Side-chain changes in a nanobody against a putative bacterial transcriptional regulator

The starting design was a 120-residue nanobody that set all three of its binding loops against a mostly helical face of a putative bacterial transcriptional regulator.

Target sequence: MLMNNHIFTAFSDPNRRRMLDILKHGKRTAGDLSSSFDISGSAVSQHLKVLLQARLVGVEKRKNSRIYYLRKEGFEDLQQYLGQFWDDHLTVLKQLAEAEEREKEQ

Starting design: QVQLQESGGGLVQAGGSLRLSCAASGSTFDIFLMGWYRQAPGKEREQVAGIISNGRTKYADSVKGRFTISRDNDTVYLQMNSLKPEDTAVYYCAALTLFNVFRGGGFDYWGQGTQVTVSS

Computed backbone of the complex, before any changes:
């Protein structure tokens, strides 16, 4: 069982990675993000919750909306974690993330 | 978006030294690995050295003990000592983002290259 893998797991999903890539270019609402994906609004909200918990994104309240943005601190944590496995083991990290996703989908 | 700018290349006699620099600018927060590659005429591009954010380094066997890679913030250096004619090549800086780590692809960004010529 892998300890302290919340950031790794949060970053392992292709939709979440694409959400982060969109946010690299500016803040967005959940609605703005939904327009770029072929998934439900509730699925987008669940992905954003995972990213919030991993500190990869933050949220700013406005009068009529919530605005999501990148938190660079979460990326620093991810780089520190992956640095332990750099040599020739990046494939192993990918395999571990995929195995963890299969466990969730059981 | 990331831009990589190499500098420090030139002509040097065998046994001499050069120091290459690569400055990264733009949205650099997701860069995991920076490194140096080189390509001599008629040959394939080959890895020379790499460094990750925690300071760990890796070198090609052909340059171990002669070359040292180091990093200061978003600038990466390659100190090249005891240069040989076979080190003659265009040297490229490259950066790998966290996104490509998971995709298993190649480097995301490349510089234009800087020529290193070692005369005998």
């Amino acid at each position: 069982m892998l300890m302290n893998n919340h950031i790794f797991t949060a970053f392992s999903d292709p939709n979440r990675r694409r959400m982060l890539d969109i946010l690299k270019h500016g803040k967005r609402t959940a609605g703005d993000l939904s327009s770029s994906f072929d998934i439900s609004g509730s699925a987008v909200s669940q992905h954003l919750k995972v990213l919030l918990q991993a500190r990869l994104v933050g949220v700013e309240k406005r009068k009529n909306s919530r605005i999501y943005y990148l938190r660079k601190e979460g990326f620093e944590d991810l780089q520190q974690y992956l640095g332990q496995f750099w040599d020739d083991h990046l494939t192993v990290l990918k395999q571990l993330a995929e195995a963890e996703e299969r466990e969730k989908e059981q | 978006q990331v831009q990589l700018q190499e500098s420090g290349g030139g002509l040097v006699q065998a046994g001499g030294s050069l120091r290459l620099s690569c400055a990264a600018s733009g949205s650099t927060f997701d860069i995991f690995l920076m490194g140096w590659y080189r390509q001599a005429p008629g040959k394939e591009r080959e890895q020379v050295a790499g460094i990750i954010s925690n300071g760990r380094t890796k070198y090609a066997d052909s340059v171990k003990g002669r070359f040292t890679i180091s990093r200061d913030n978003d600038t990466v250096y390659l100190q090249m000592n005891s240069l040989k004619p076979e080190d003659t090549a265009v040297y490229y800086c490259a950066a790998l983002t966290l996104f490509n780590v998971f995709r298993g692809g190649g480097f995301d960004y490349w510089g234009q290259g800087t020529q290193v010529t070692v005369s005998s």

All structures and outcomes here were computed, not measured in a lab. Numbering is sequential along each chain and follows no antibody scheme.

In CDR1, Phe29 and Asp30 lay against target Lys24 and Phe75, while the loop's backbone hydrogen-bonded to target Gln79. Binder Phe32 and Leu33 joined Ile52, Arg56 and Lys58 of CDR2 around target Trp86. From CDR3, Leu98, Phe99 and Phe102 converged on target Phe11.

The first variant, L33M, replaced a CDR1 leucine that rested on target Trp86. Predicted affinity matched that of the starting design, which remained the parent sequence, the best design so far. Methionine touched the same tryptophan, apparently an even exchange of hydrophobic side chains.

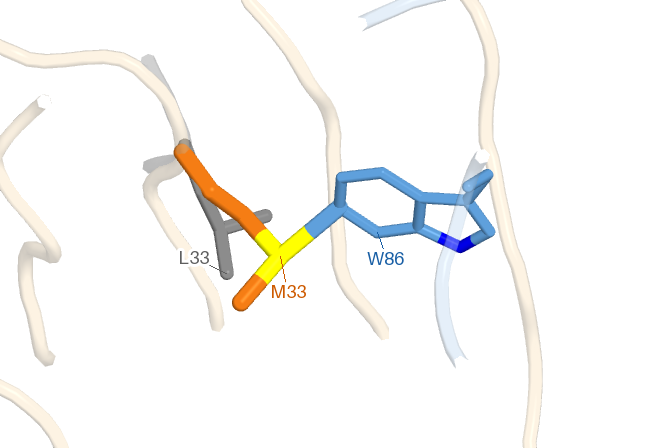
L33M beside target Trp86, with the old side chain gray, the new one orange and target residues blue. Here and below, any dashes link polar atoms that lie close in one sampled model; the discussion ignores those that don't recur across predictions.

I52W+K58F+F99D changed two CDR2 neighbors of target Trp86, along with the phenylalanine that met target Phe11, Leu20, Asp21 and Lys24. Predicted binding went down sharply, and no reliable pose emerged. Aspartate would plausibly be unwelcome among hydrophobic residues and beside target Asp21, but the bulkier CDR2 residues may also have contributed.

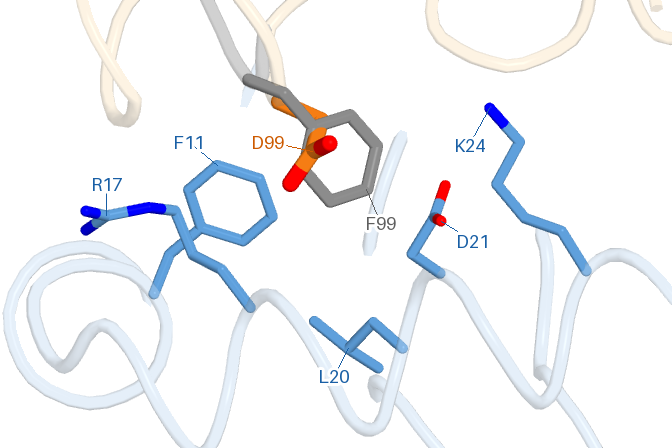
F99D laid onto the parent's pose, near target Phe11, Leu20, Asp21 and Lys24.

L98G removed the CDR3 side chain nestled among target Phe11, Phe75, Leu78 and Gln79. Modeling suggested that this loosened binding greatly, and the binder could not be placed with confidence. Glycine probably left a hydrophobic hollow unfilled and made the loop more flexible.

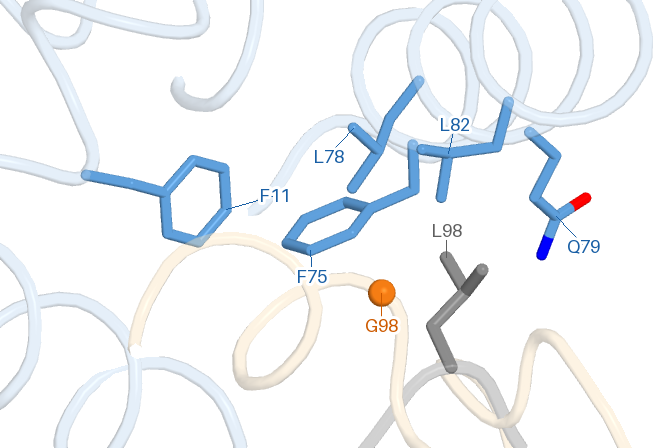
L98G among target Phe11, Phe75, Leu78, Gln79 and Leu82.

F29Y+D30Y+T57S altered a phenylalanine lying on target Lys24, Leu70 and Phe75, an aspartate salt-bridged to that lysine, and a CDR2 threonine grazing target Trp86. Predicted affinity increased, and the variant became the parent sequence. In a shifted pose, Tyr29 met target Leu70, Lys72 and Phe75, Tyr30 covered target Lys24, Leu70 and Phe75, and Ser57 made no lasting contact. Framework Gln1 gained a hydrogen bond to target His25. Broader aromatic packing may have outweighed the lost salt bridge, though no change was tested alone.

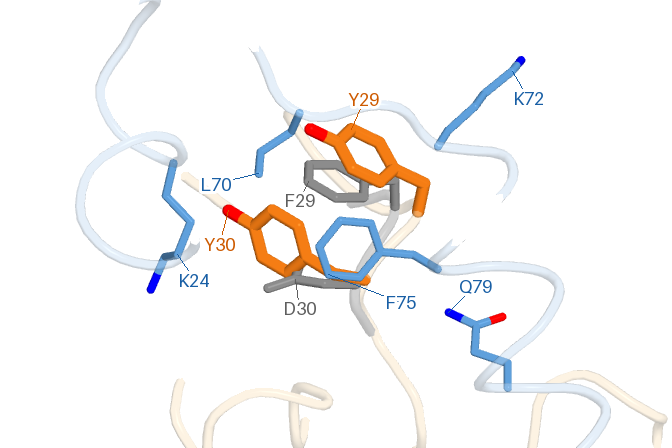
F29Y+D30Y near target Lys24, Leu70, Lys72 and Phe75, with the old binder laid onto the new pose.

L33M was then tried in this parent, where the leucine touched target Leu93 as well as Trp86. Predicted binding went up, and the change was carried forward. Met33 kept only the tryptophan contact, but the pose shifted: binder Leu96 and Val101 reached target His89, and binder Lys58 hydrogen-bonded to the backbone of target Asp87. The benefit may have come from this resettling. Since the same change had been neutral earlier, its value seemed to depend on the surrounding sequence.

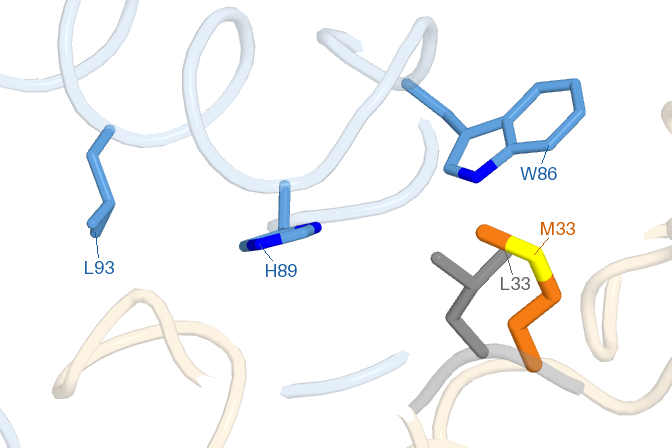
L33M with target Trp86, His89 and Leu93.

S53P replaced a CDR2 serine that hydrogen-bonded to target Gln79. The modeled complex suggested essentially unchanged binding, so the parent sequence stayed. Proline leaned on the same glutamine, and binder Phe102 and Arg103 gained contacts with target Leu78 and Asp21, respectively. Losses at target Asp87 and His89 may have offset these gains.

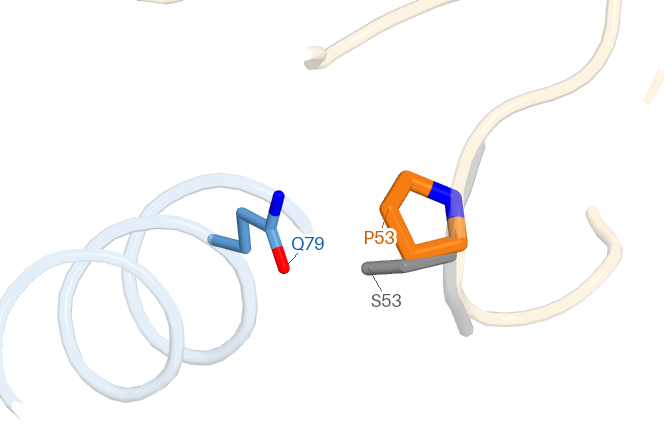
S53P beside target Gln79.

Y29L+K58M+V101H changed the tyrosine on target Leu70, Lys72 and Phe75, the lysine at target Trp86 and Asp87, and the valine against target His89. Predicted affinity decreased steeply, with no dependable pose. Loss of the ring, loss of the lysine's hydrogen bond or crowding by histidine could each have been responsible.

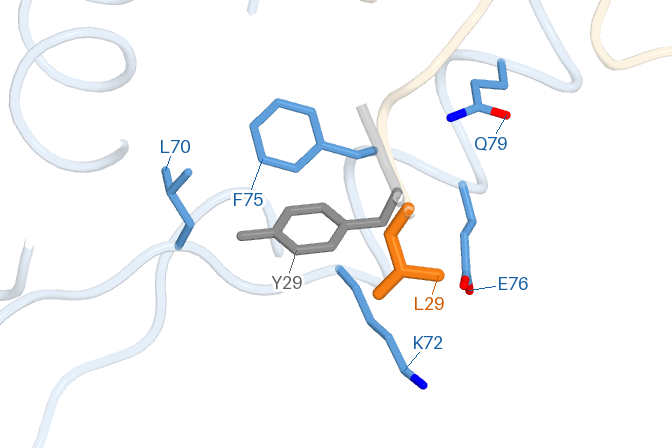
Y29L laid onto the parent's pose, near target Leu70, Lys72 and Phe75.

G104L added a side chain to a CDR3 glycine whose backbone hydrogen-bonded to target His89. Predicted binding fell a long way. Leucine found no steady partner, and the binder also lost hydrogen bonds to target His25 and Gln79. Such distant effects suggest that glycine allowed a loop shape or close approach that helped seat the whole binder.

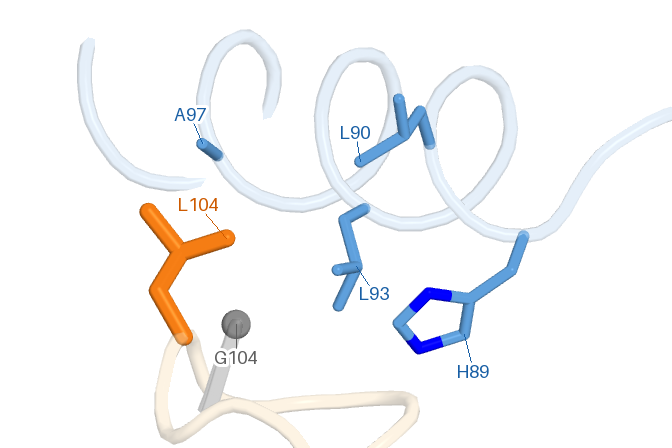
G104L with target His89, Leu90, Leu93 and Ala97.

L96E put a charge in place of the CDR3 leucine resting against target His89. The modeled complex indicated looser binding. Glutamate still touched the histidine and added a hydrogen bond to it, while binder Val101 moved to target Val92 and binder Lys58 lost its bond to target Asp87. The new bond perhaps failed to repay the cost of stripping water from a carboxylate.

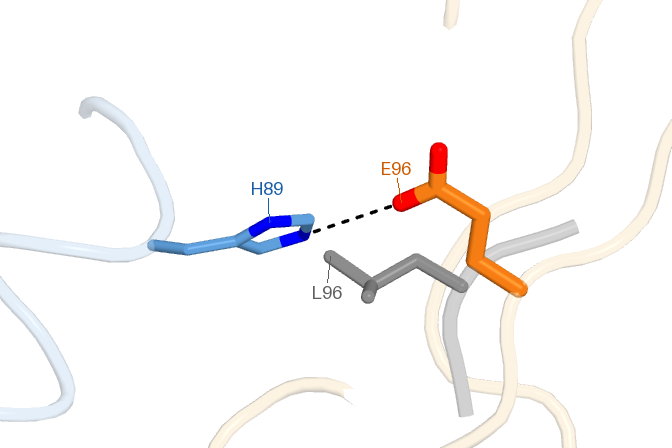
L96E beside target His89.

F102S removed a CDR3 ring that spanned target Phe8, Phe11, Ser12, Arg17 and Leu93. Predicted binding went down. Serine reached only target Phe11, and binder Arg56 traded its contacts with target Gly83 and Trp86 for a salt bridge to target Asp87. Lost hydrophobic coverage was the likely cause.

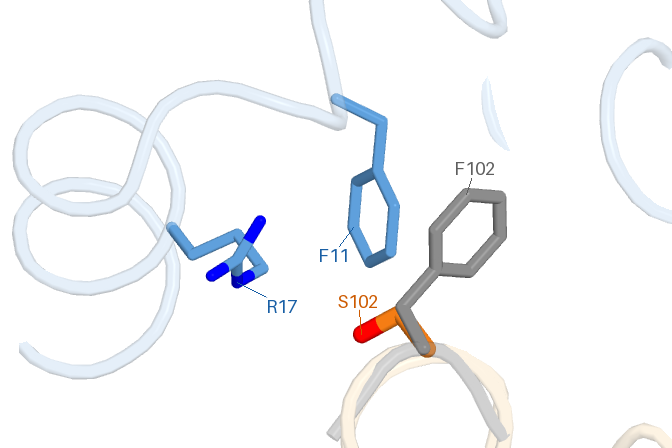
F102S near target Phe11 and Arg17, with the old binder laid onto the new pose.

F32R exchanged the CDR1 phenylalanine on target Leu82 and Trp86 for arginine. Computed affinity dropped far below the parent's, and the binder's placement became uncertain. This nonpolar patch probably could not accommodate a buried charge.

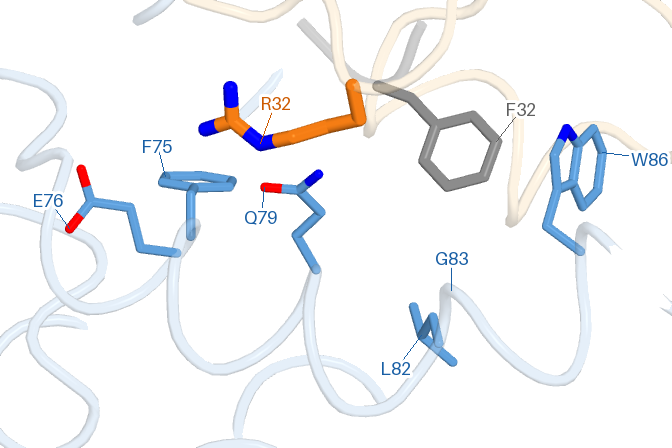
F32R among target Phe75, Gln79, Leu82 and Trp86.

G105Q changed another CDR3 glycine with a backbone hydrogen bond to target His89. Predicted binding went up, and this variant became the parent sequence. Gln105 itself made no consistent target contact, but binder Phe102 reached target Leu78 and binder Arg103 formed a salt bridge with target Asp21. An indirect effect on the loop is plausible. However, S53P had produced both contacts without a net benefit, so they do not fully explain the gain.

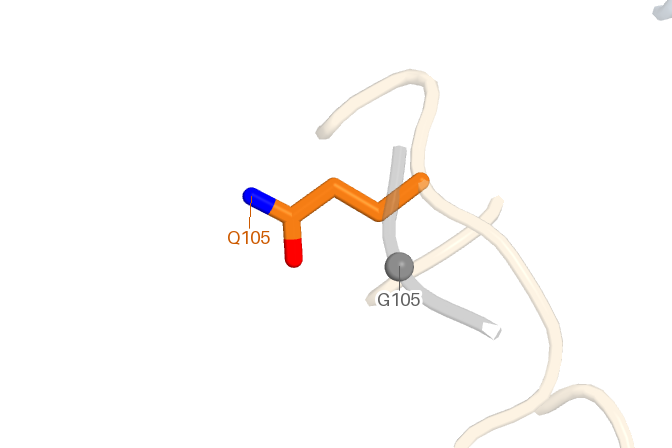
G105Q, with no target residue close enough to be drawn.

Y29F+R56N+K58S removed the hydroxyl from the tyrosine on target Leu70, Lys72 and Phe75, and shortened two CDR2 side chains lying on target Trp86. The modeled complex suggested much looser binding. Phe29 kept the tyrosine's contacts, but Asn56 lacked arginine's hydrogen bond to the backbone of target Gly83 and only brushed the tryptophan, while Ser58 met target Leu90 instead. The pose shifted, and binder Phe99 and Phe102 lost some packing. The CDR2 changes seem the likelier cause, although they were not isolated.

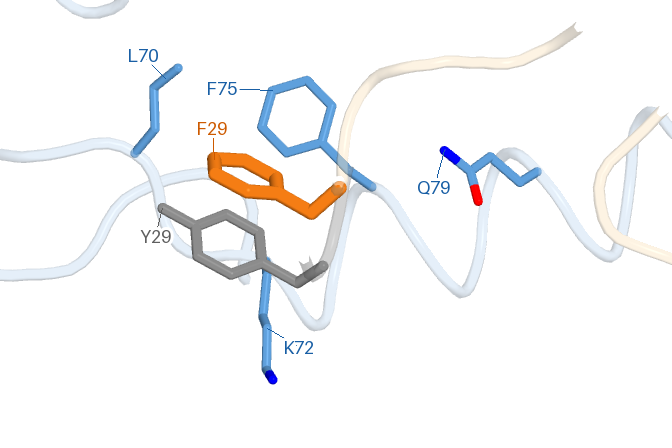
Y29F with target Leu70, Lys72, Phe75 and Gln79.

V101D replaced a CDR3 valine that by then only skimmed target Leu93. Predicted affinity decreased greatly, and no trustworthy pose was found. So slight a contact does not explain the loss; aspartate may have disturbed the loop or brought a charge too near the target's leucines.

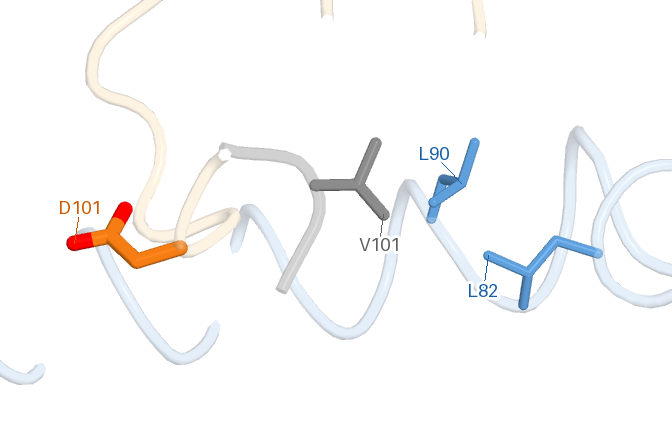
V101D laid onto the parent's pose, near target Leu82 and Leu90.

Y30M+F32W+S53R changed the tyrosine on target Lys24 and Phe75, the phenylalanine on target Gln79, Leu82 and Trp86, and a serine now scarcely touching that glutamine. Predicted binding went down. Met30 and Trp32 kept the old partners, with the tryptophan also reaching target Gly83, and Arg53 hydrogen-bonded to target Gln79. The contacts alone do not account for the decline, which may reflect a poorer fit.

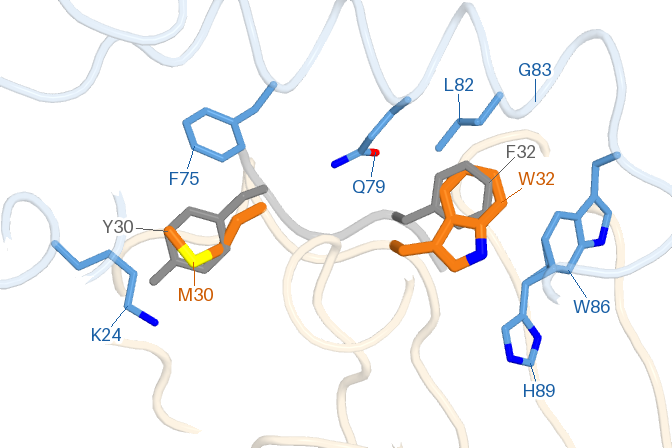
Y30M+F32W with target Lys24, Phe75, Gln79, Leu82 and Trp86.

Y30S shortened that same CDR1 tyrosine on target Lys24 and Phe75. Modeling pointed to far looser binding and gave no settled pose. Serine presumably offered neither the packing of tyrosine or methionine nor the salt bridge of the original aspartate.

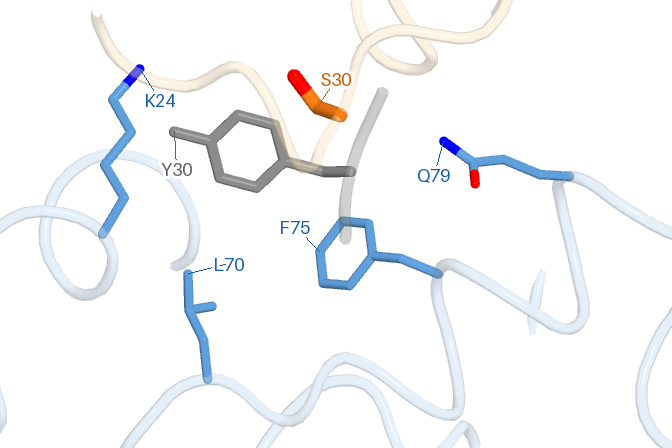
Y30S with target Lys24, Leu70, Phe75 and Gln79.

The best design overall carried F29Y+D30Y+L33M+T57S+G105Q. It was predicted to bind far better than the starting design, with moderate confidence in its interface.

Final design: QVQLQESGGGLVQAGGSLRLSCAASGSTYYIFMMGWYRQAPGKEREQVAGIISNGRSKYADSVKGRFTISRDNDTVYLQMNSLKPEDTAVYYCAALTLFNVFRGQGFDYWGQGTQVTVSS

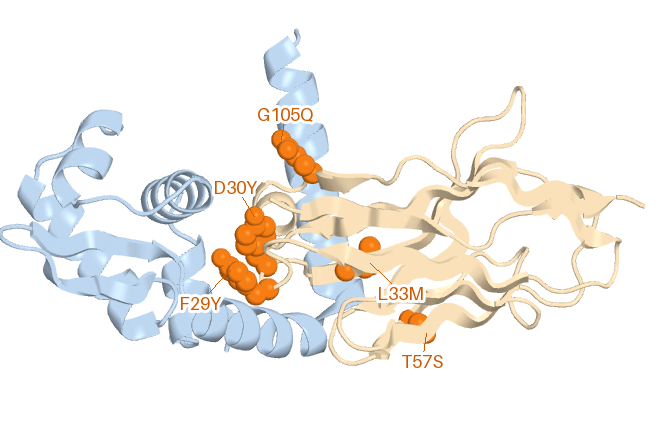
The final complex, with the target pale blue, the binder pale orange and side chains that differ from the start as orange spheres.

The predictions favor a binder that covers this target's hydrophobic patches with large, mostly nonpolar side chains. Binder Leu98, Phe99 and Phe102 carried the interface around target Phe11, and binder Tyr29 and Tyr30 covered target Phe75, beside the CDR1 backbone hydrogen bonds to target Gln79. Target Trp86 was best served by hydrophobic binder residues at 32, 33 and 52, flanked by the long side chains of Arg56 and Lys58. The evidence for binder positions 29, 52, 56, 58 and 99 comes only from contacts and combined changes.

In the rest of CDR3, the predictions favor glycine at 104 and glutamine at 105, possibly for loop shape. They argue against very small side chains at binder positions 30, 98 and 102, against arginine at 32, and against acidic residues at 96 or 101, even where a new hydrogen bond is on offer.